The starting design is a 63-residue minibinder that lays two helices against the bacterial transcription factor NusG.

Target sequence: MNPTNPINPTDSIDPIDSIDPANPSNPINTLWYVIHTKPNDEDRVRTNLQNQEIETFLPLLETYQYSNGKMVPKIKPLFPNYLFARLDLEVDYYKVKWTRGVNRILGSGNEAVPISGKVIQAIKERSGKDNLIKLEDELKEGDVVQVNSGPFKSLRGVFQKMMSSKGRVRILLSLIGVDVPVQISKWQIKKVA

Starting binder: MSEEKKEEIIKKLKELVEKAGSQEELVENFFIFLAEEANKDVDDEEIQEIIDLFMEVMEEEQQ

Predicted structure:
Amino acid sequence: MNPTNPINPTDSIDPIDSIDPANPSNPINTLWYVIHTKPNDEDRVRTNLQNQEIETFLPLLETYQYSNGKMVPKIKPLFPNYLFARLDLEVDYYKVKWTRGVNRILGSGNEAVPISGKVIQAIKERSGKDNLIKLEDELKEGDVVQVNSGPFKSLRGVFQKMMSSKGRVRILLSLIGVDVPVQISKWQIKKVA
Amino acid sequence: MSEEKKEEIIKKLKELVEKAGSQEELVENFFIFLAEEANKDVDDEEIQEIIDLFMEVMEEEQQ
């Protein structure tokens, strides 16, 4: 004899094809969650969840790695072993949790914690339509750059070279009529022209 | 976001790095931190800046 879970009739919620007015493409009962995957299974999980009609977002990062004296482009997940999925926990929890390649849905204790759609939107704006954050990186010696953060914010300089595969660059800032070499993160500058 | 608030966020992010025993723990702590910040009437530009700052902190800690 199967046990039954009585549902309080006043708490019964019918499935409704509702659209959030602030984000009309999203069903109102769904929220974004972070999915922790097994190592190197991000693409598999993305595909498996999409095949189950669950919307996913796997942001990627284009970086460079030194190999045999050359900078070689490499694409990897922005957050290794994690991706985002938009789901209704009441309906989708076990379907997602038991998807091949999924370890768990990120949460505090035993409860999954949703992440704001503002976070998803911010990453998507950085990623563009191909879900890939590029190092904007055909920086060439002589390119004019502007510093976007840190103590030199809003100053312009001239790019000299990459200092490391981890994104350190050297730029020349013109201060008081003297060019001063400064090492800074490439994430703190952008090409102007 | 003001430079004073940006410095406060950087300090909190570095605390997350110091407290984390693994990269997995660091990333999960960061997502919890973002969830808390997004609930504080923070606009999309501030969220983008927090993400950018986290990426900078991650690159510095990997050197």

The binder's helix 2 rests on the target's F79, Y82 and L106, with the binder's F31 reaching a hydrophobic patch that includes V34 and F84. Helix 3 runs along the target helix that carries K118, A122 and R126. All structures and binding outcomes here are computed, not measured. Each mutant is made from the best design so far, called the incumbent, and compared with it. Substituted positions always belong to the binder.

The first mutant changes V to F at position 42, in the loop before helix 3, where the valine's backbone hydrogen-bonds to the target's K118. Does this reduce the binder's hold on the target?

Result: Yes, the predicted hold is reduced, and the starting design stays. The mutant has no reliable pose. A backbone bond needs no particular side chain, so the ring may instead disturb the loop's shape.

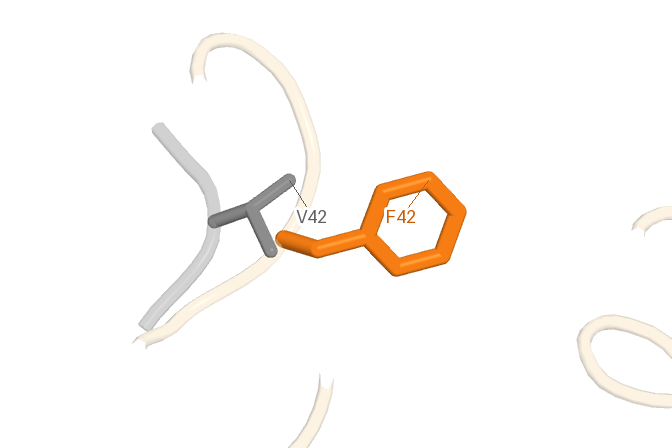
V to F at position 42, overlaid on the earlier pose with no target residue near enough to draw; close-ups show old side chains in gray, new ones in orange and target residues in blue. Throughout, dashed lines are the polar contacts of just the one model drawn; only those that persist from model to model count as bonds in the text.

In helix 2, the backbone of E24 hydrogen-bonds to the target's Y82. With E to Y at position 24, would the binder lose grip?

Result: Yes, its predicted grip loosens, and the substitution is dropped. No dependable pose emerges, so contacts cannot explain the loss.

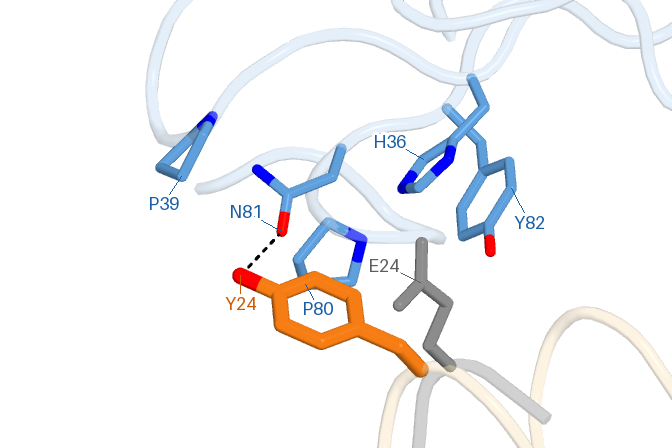
E to Y at position 24, with the target's H36, P39, P80, N81 and Y82.

The binder's V27, a turn further along, packs against the target's Y82. Does V to A at position 27 weaken or strengthen the association?

Result: It weakens the predicted association, and valine stays. The mutant cannot be placed with confidence. Alanine is probably too short to cover the aromatic ring.

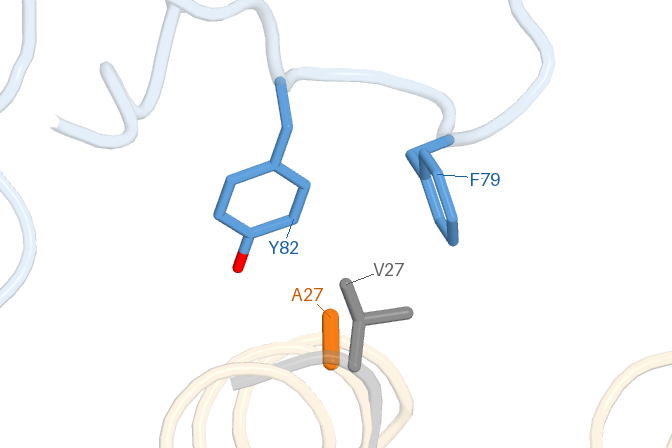
V to A at position 27, overlaid on the earlier pose beside the target's F79 and Y82.

The binder's Q23, in helix 2, only grazes the target's P80. If Q to Y at position 23 were the only difference from the incumbent, would binding remain the same?

Result: No, predicted binding increases greatly, and this mutant becomes the incumbent. The tyrosine packs on P80 and hydrogen-bonds to its backbone. Aromatic rings sit well against proline, so this plausibly anchors helix 2. Elsewhere, the binder's A38 gains a backbone bond to the target's K118, and helix 3 adds packing on A122 and R126. The binder's E24 and I47 lose their contacts with Y82 and V119, respectively.

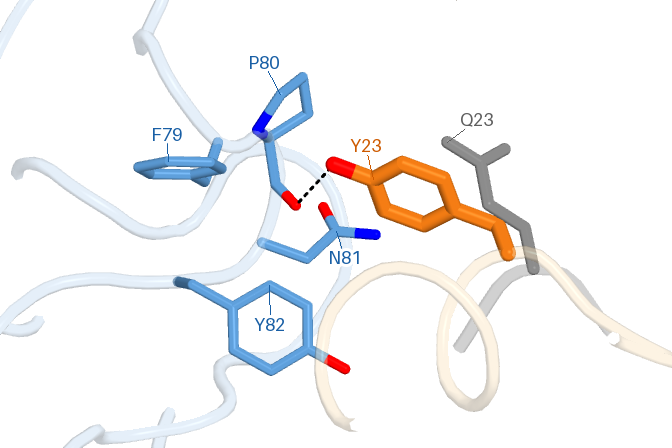
Q to Y at position 23, with the target's F79, P80, N81 and Y82.

In helix 3, the binder's I51 packs against the target's I123. Is I to A at position 51 harmful or helpful?

Result: Very harmful, by prediction, so isoleucine stays. The pose shifts and the alanine meets the target's V119 instead. The binder's D44 gains a salt bridge to K118, but its F30 and F31 lose contact with the target's F79 and Y82, respectively. The larger side chain seems to keep both helices seated.

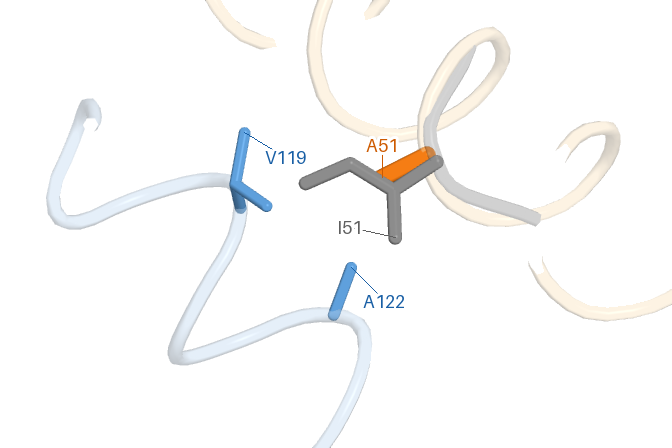
I to A at position 51, with the old binder overlaid on the new pose near the target's V119 and A122.

The next mutant repeats V to A at position 27, now with Y23 in the binder. The valine still packs on the target's Y82. Would this mutant improve on the incumbent?

Result: No, it is a large predicted setback and is discarded. Again there is no trustworthy pose. Y23 apparently cannot make up for lost packing here.

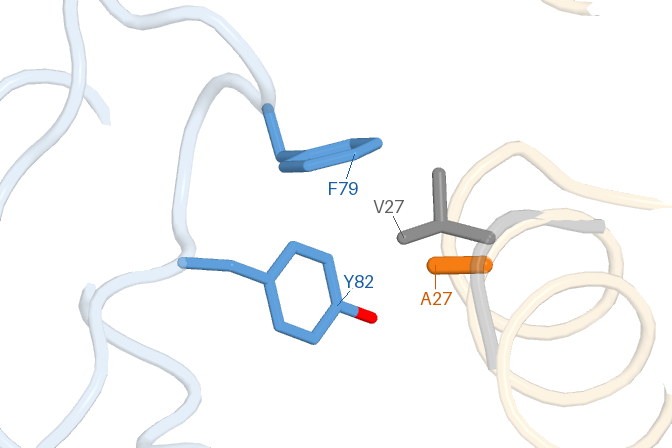
V to A at position 27, overlaid on the incumbent's pose beside the target's F79 and Y82.

The binder's E28, in helix 2, hydrogen-bonds to the target's Y82, packs on Y82 and L106, and forms a salt bridge with R104. Does E to R at position 28 reduce the hold?

Result: Yes, the predicted hold falls sharply, and the incumbent stands. The mutant finds no convincing pose. A long, positive side chain facing R104 is likely to be repelled and may also crowd the site.

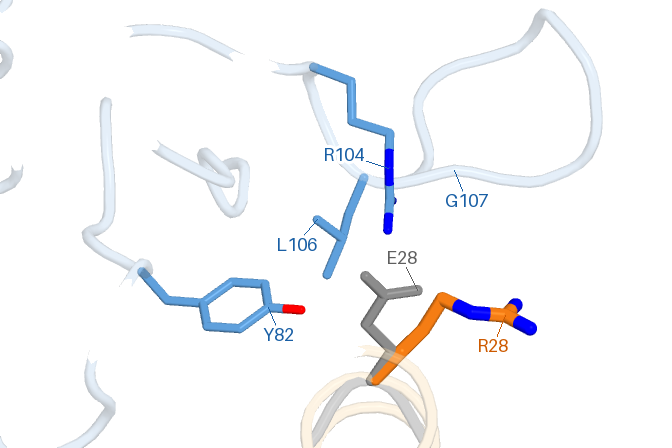
E to R at position 28, overlaid on the earlier pose with the target's Y82, R104, L106 and G107.

Two substitutions now come together: E to P at position 28 and F to H at position 30. The glutamate contacts the target's Y82, R104 and L106, while the phenylalanine packs on F79. Would this mutant lose grip?

Result: Yes, its predicted grip loosens greatly, and neither substitution is kept. The binder adopts a different pose, with P28 on the target's I123 and H30 making no lasting contact. Proline may distort helix 2, and histidine is a more polar partner for F79, but their effects cannot be separated.

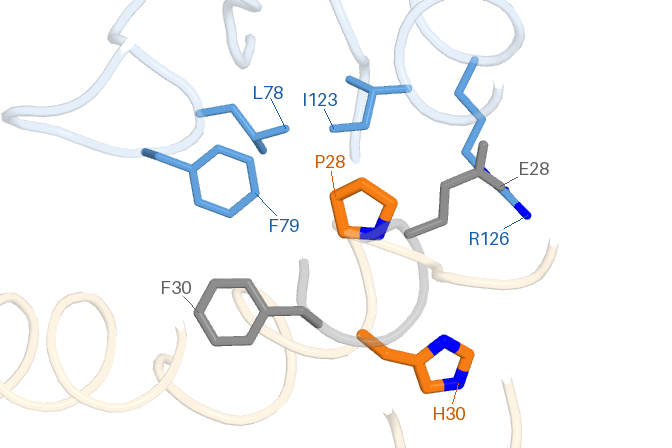
E to P at position 28 and F to H at position 30, with the old binder overlaid on the new pose near the target's L78, F79, I123 and R126.

Early in helix 3, the binder's D44 lies against the target's A122 and E125, close to the latter's negative charge. Does D to L at position 44 weaken or strengthen the association?

Result: It strengthens the predicted association, giving a new incumbent. Leucine packs on the target's K118, Q121 and A122. It probably helps both by removing repulsion and by covering the nonpolar parts of those side chains. The binder's I47 regains the target's V119, while its F31 loses I115.

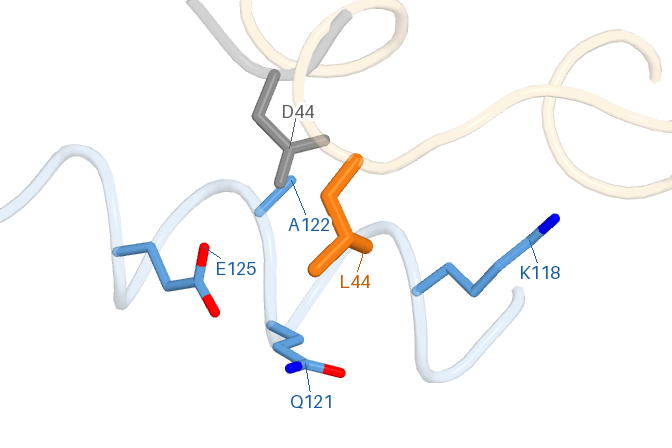
D to L at position 44, with the target's K118, Q121, A122 and E125.

In this incumbent, I32 of helix 2 has no consistent contact with the target. If I to F at position 32 were the only difference, would binding remain the same?

Result: Yes, predicted binding is about the same, so isoleucine stays. The ring reaches the target's V113, and the binder's F31 recovers I115. Why these added contacts bring no clear gain is not evident.

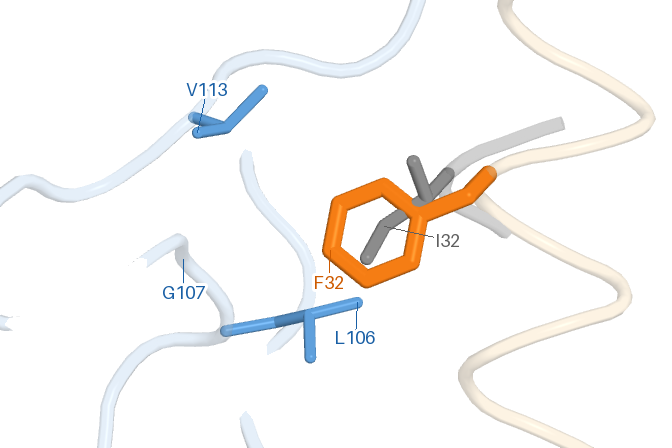
I to F at position 32, with the target's L106, G107 and V113.

Another mutant pairs E to R at position 28 with L to D at position 34, both in helix 2. The glutamate contacts the target's Y82, R104 and L106, and the leucine packs on V119. Is the pair harmful or helpful?

Result: The pair is predicted to be very harmful and is dropped. No reliable pose is found. Aspartate should suit the nonpolar V119 poorly, but R28 already did badly alone, so the cost of D34 is unknown.

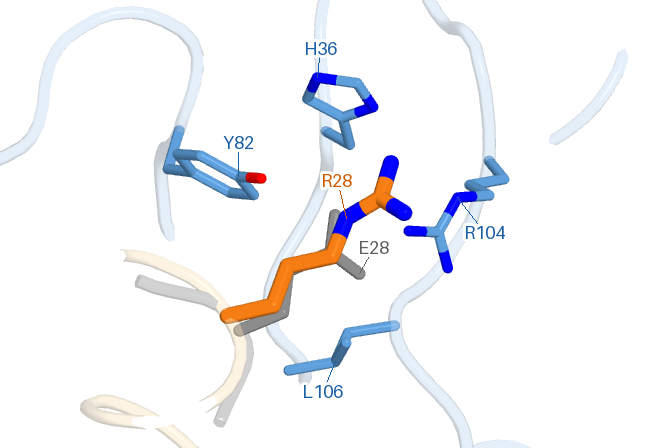
E to R at position 28, from the double mutant, overlaid on the earlier pose with the target's H36, Y82, R104 and L106.

The binder's L44 packs on the target's K118, Q121 and A122. Would L to F at position 44 improve on the incumbent?

Result: No, it is a predicted setback, and leucine stays. The ring keeps Q121 and A122 but trades K118 for E125. Hydrophobicity alone seems insufficient, and leucine's shape probably fits this stretch of helix better.

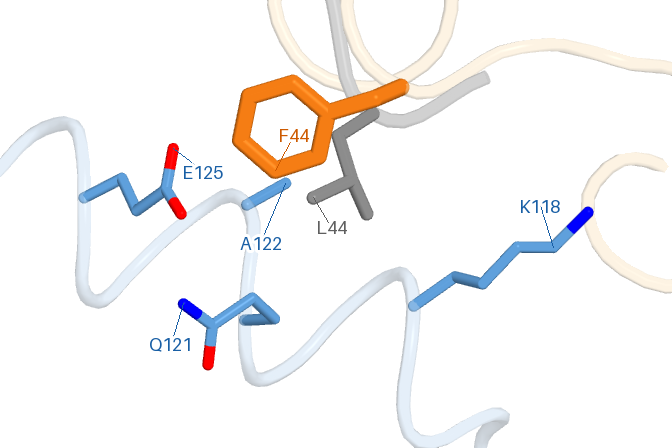
L to F at position 44, with the target's K118, Q121, A122 and E125.

The next mutant combines V to M at position 27 with E to D at position 28. The valine packs on the target's Y82, and the glutamate contacts Y82, R104 and L106. Does the pair reduce the hold?

Result: No, the predicted hold becomes firmer, and both substitutions enter the incumbent. Methionine spans the target's F79 and Y82. Aspartate keeps the hydrogen bond to Y82, the salt bridge to R104 and the packing on L106. The binder's L34 gains the target's I115, while its F54 loses F79. Methionine's reach is a plausible cause, but neither substitution is tested alone.

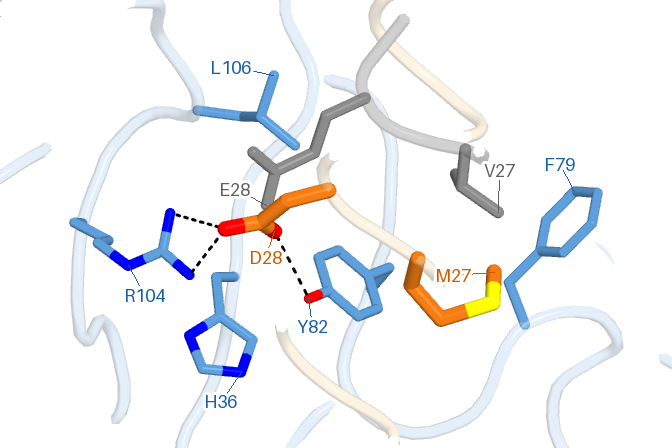
V to M at position 27 and E to D at position 28, with the target's H36, F79, Y82, R104 and L106.

The binder's D28 now bonds to the target's Y82 and R104 and rests on L106. With D to S at position 28, would the binder lose grip?

Result: No, its predicted grip stays about the same, and aspartate is retained. Serine only brushes the target's Y82, R104, L106 and G107, and the binder's E24 loses the backbone bond to Y82 that it has in the incumbent. The salt bridge thus looks dispensable, at least with M27 present, which suggests that arginine does more harm than simply removing it.

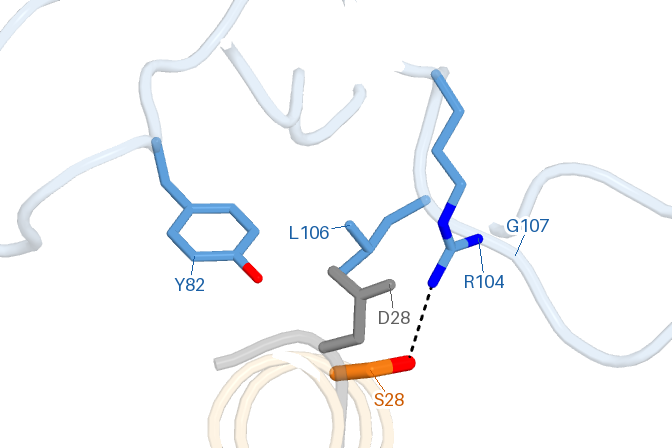
D to S at position 28, with the target's Y82, R104, L106 and G107.

Near the end of helix 3, the binder's E59 packs on and hydrogen-bonds to the target's W187, while its E60 has no steady partner. Does E to Y at position 59, together with E to H at position 60, weaken or strengthen the association?

Result: It does neither, by prediction, and the incumbent stands. Tyrosine packs on the target's L135 and W187 without the hydrogen bond, and histidine stays unengaged. The new packing may merely offset the lost bond.

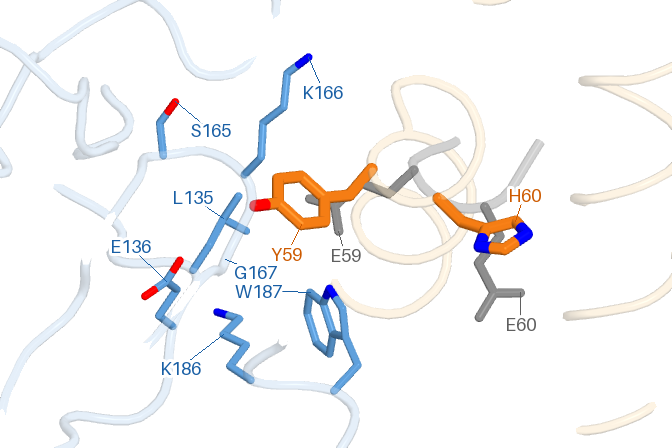
E to Y at position 59 and E to H at position 60, with target residues including L135, K166 and W187.

The binder's I32 now packs on the target's L106. If I to Y at position 32 were the only difference, would binding remain the same?

Result: Yes, predicted binding is essentially unchanged, and isoleucine stays. Tyrosine packs on the target's L106, G107 and V113 and hydrogen-bonds to the backbone of G107. The binder's E24 gains contact with R104, while its E59 loses packing on W187. As with phenylalanine, extra contacts here add little, perhaps because they lie at the interface's rim.

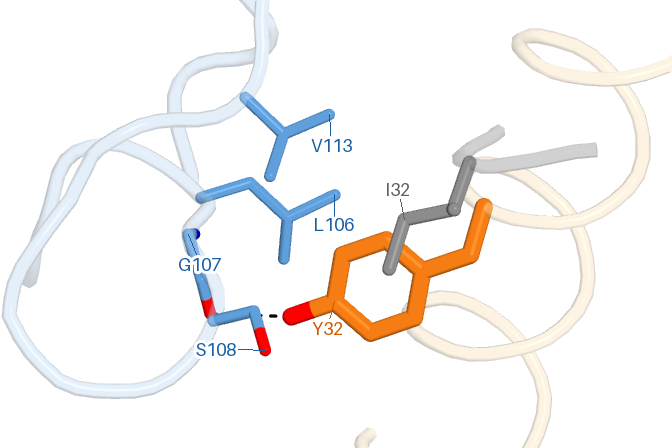
I to Y at position 32, with the target's L106, G107, S108 and V113.

The best design overall carries Q to Y at position 23, V to M at position 27, E to D at position 28 and D to L at position 44. It is predicted to bind far better than the start, with a confidently modelled interface.

Final binder: MSEEKKEEIIKKLKELVEKAGSYEELMDNFFIFLAEEANKDVDLEEIQEIIDLFMEVMEEEQQ

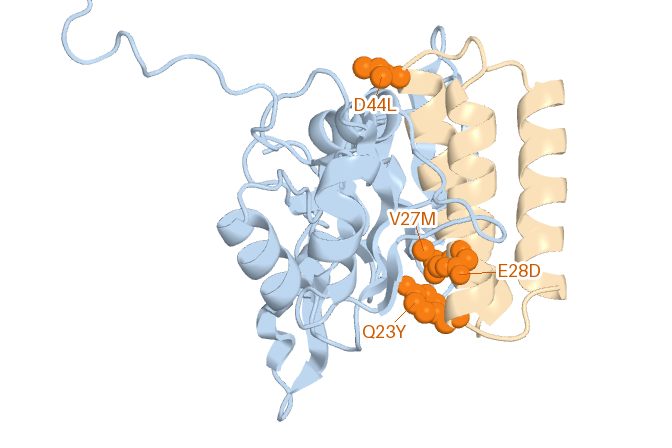
The final complex, with the target in pale blue, the binder in pale orange and side chains that differ from the start as orange spheres.

For helix 2, the predictions favor tyrosine at position 23, against the target's P80, and a substantial hydrophobic side chain at position 27, over F79 and Y82. At position 28, facing the target's R104, they accept an acid or serine. The binder's F31 covers the central hydrophobic patch, though it is never varied. Along helix 3, they favor leucine at position 44, on the target's K118, Q121 and A122, and isoleucine at position 51, on I123.

The predictions disfavor alanine at binder positions 27 and 51, arginine at 28, the pairing of proline at 28 with histidine at 30, and an acid at 44 beside the target's E125. The aromatic rings tried at positions 24, 42 and 44 also lower predicted binding, while those at 32, or at 59 and 60 together, bring no clear benefit.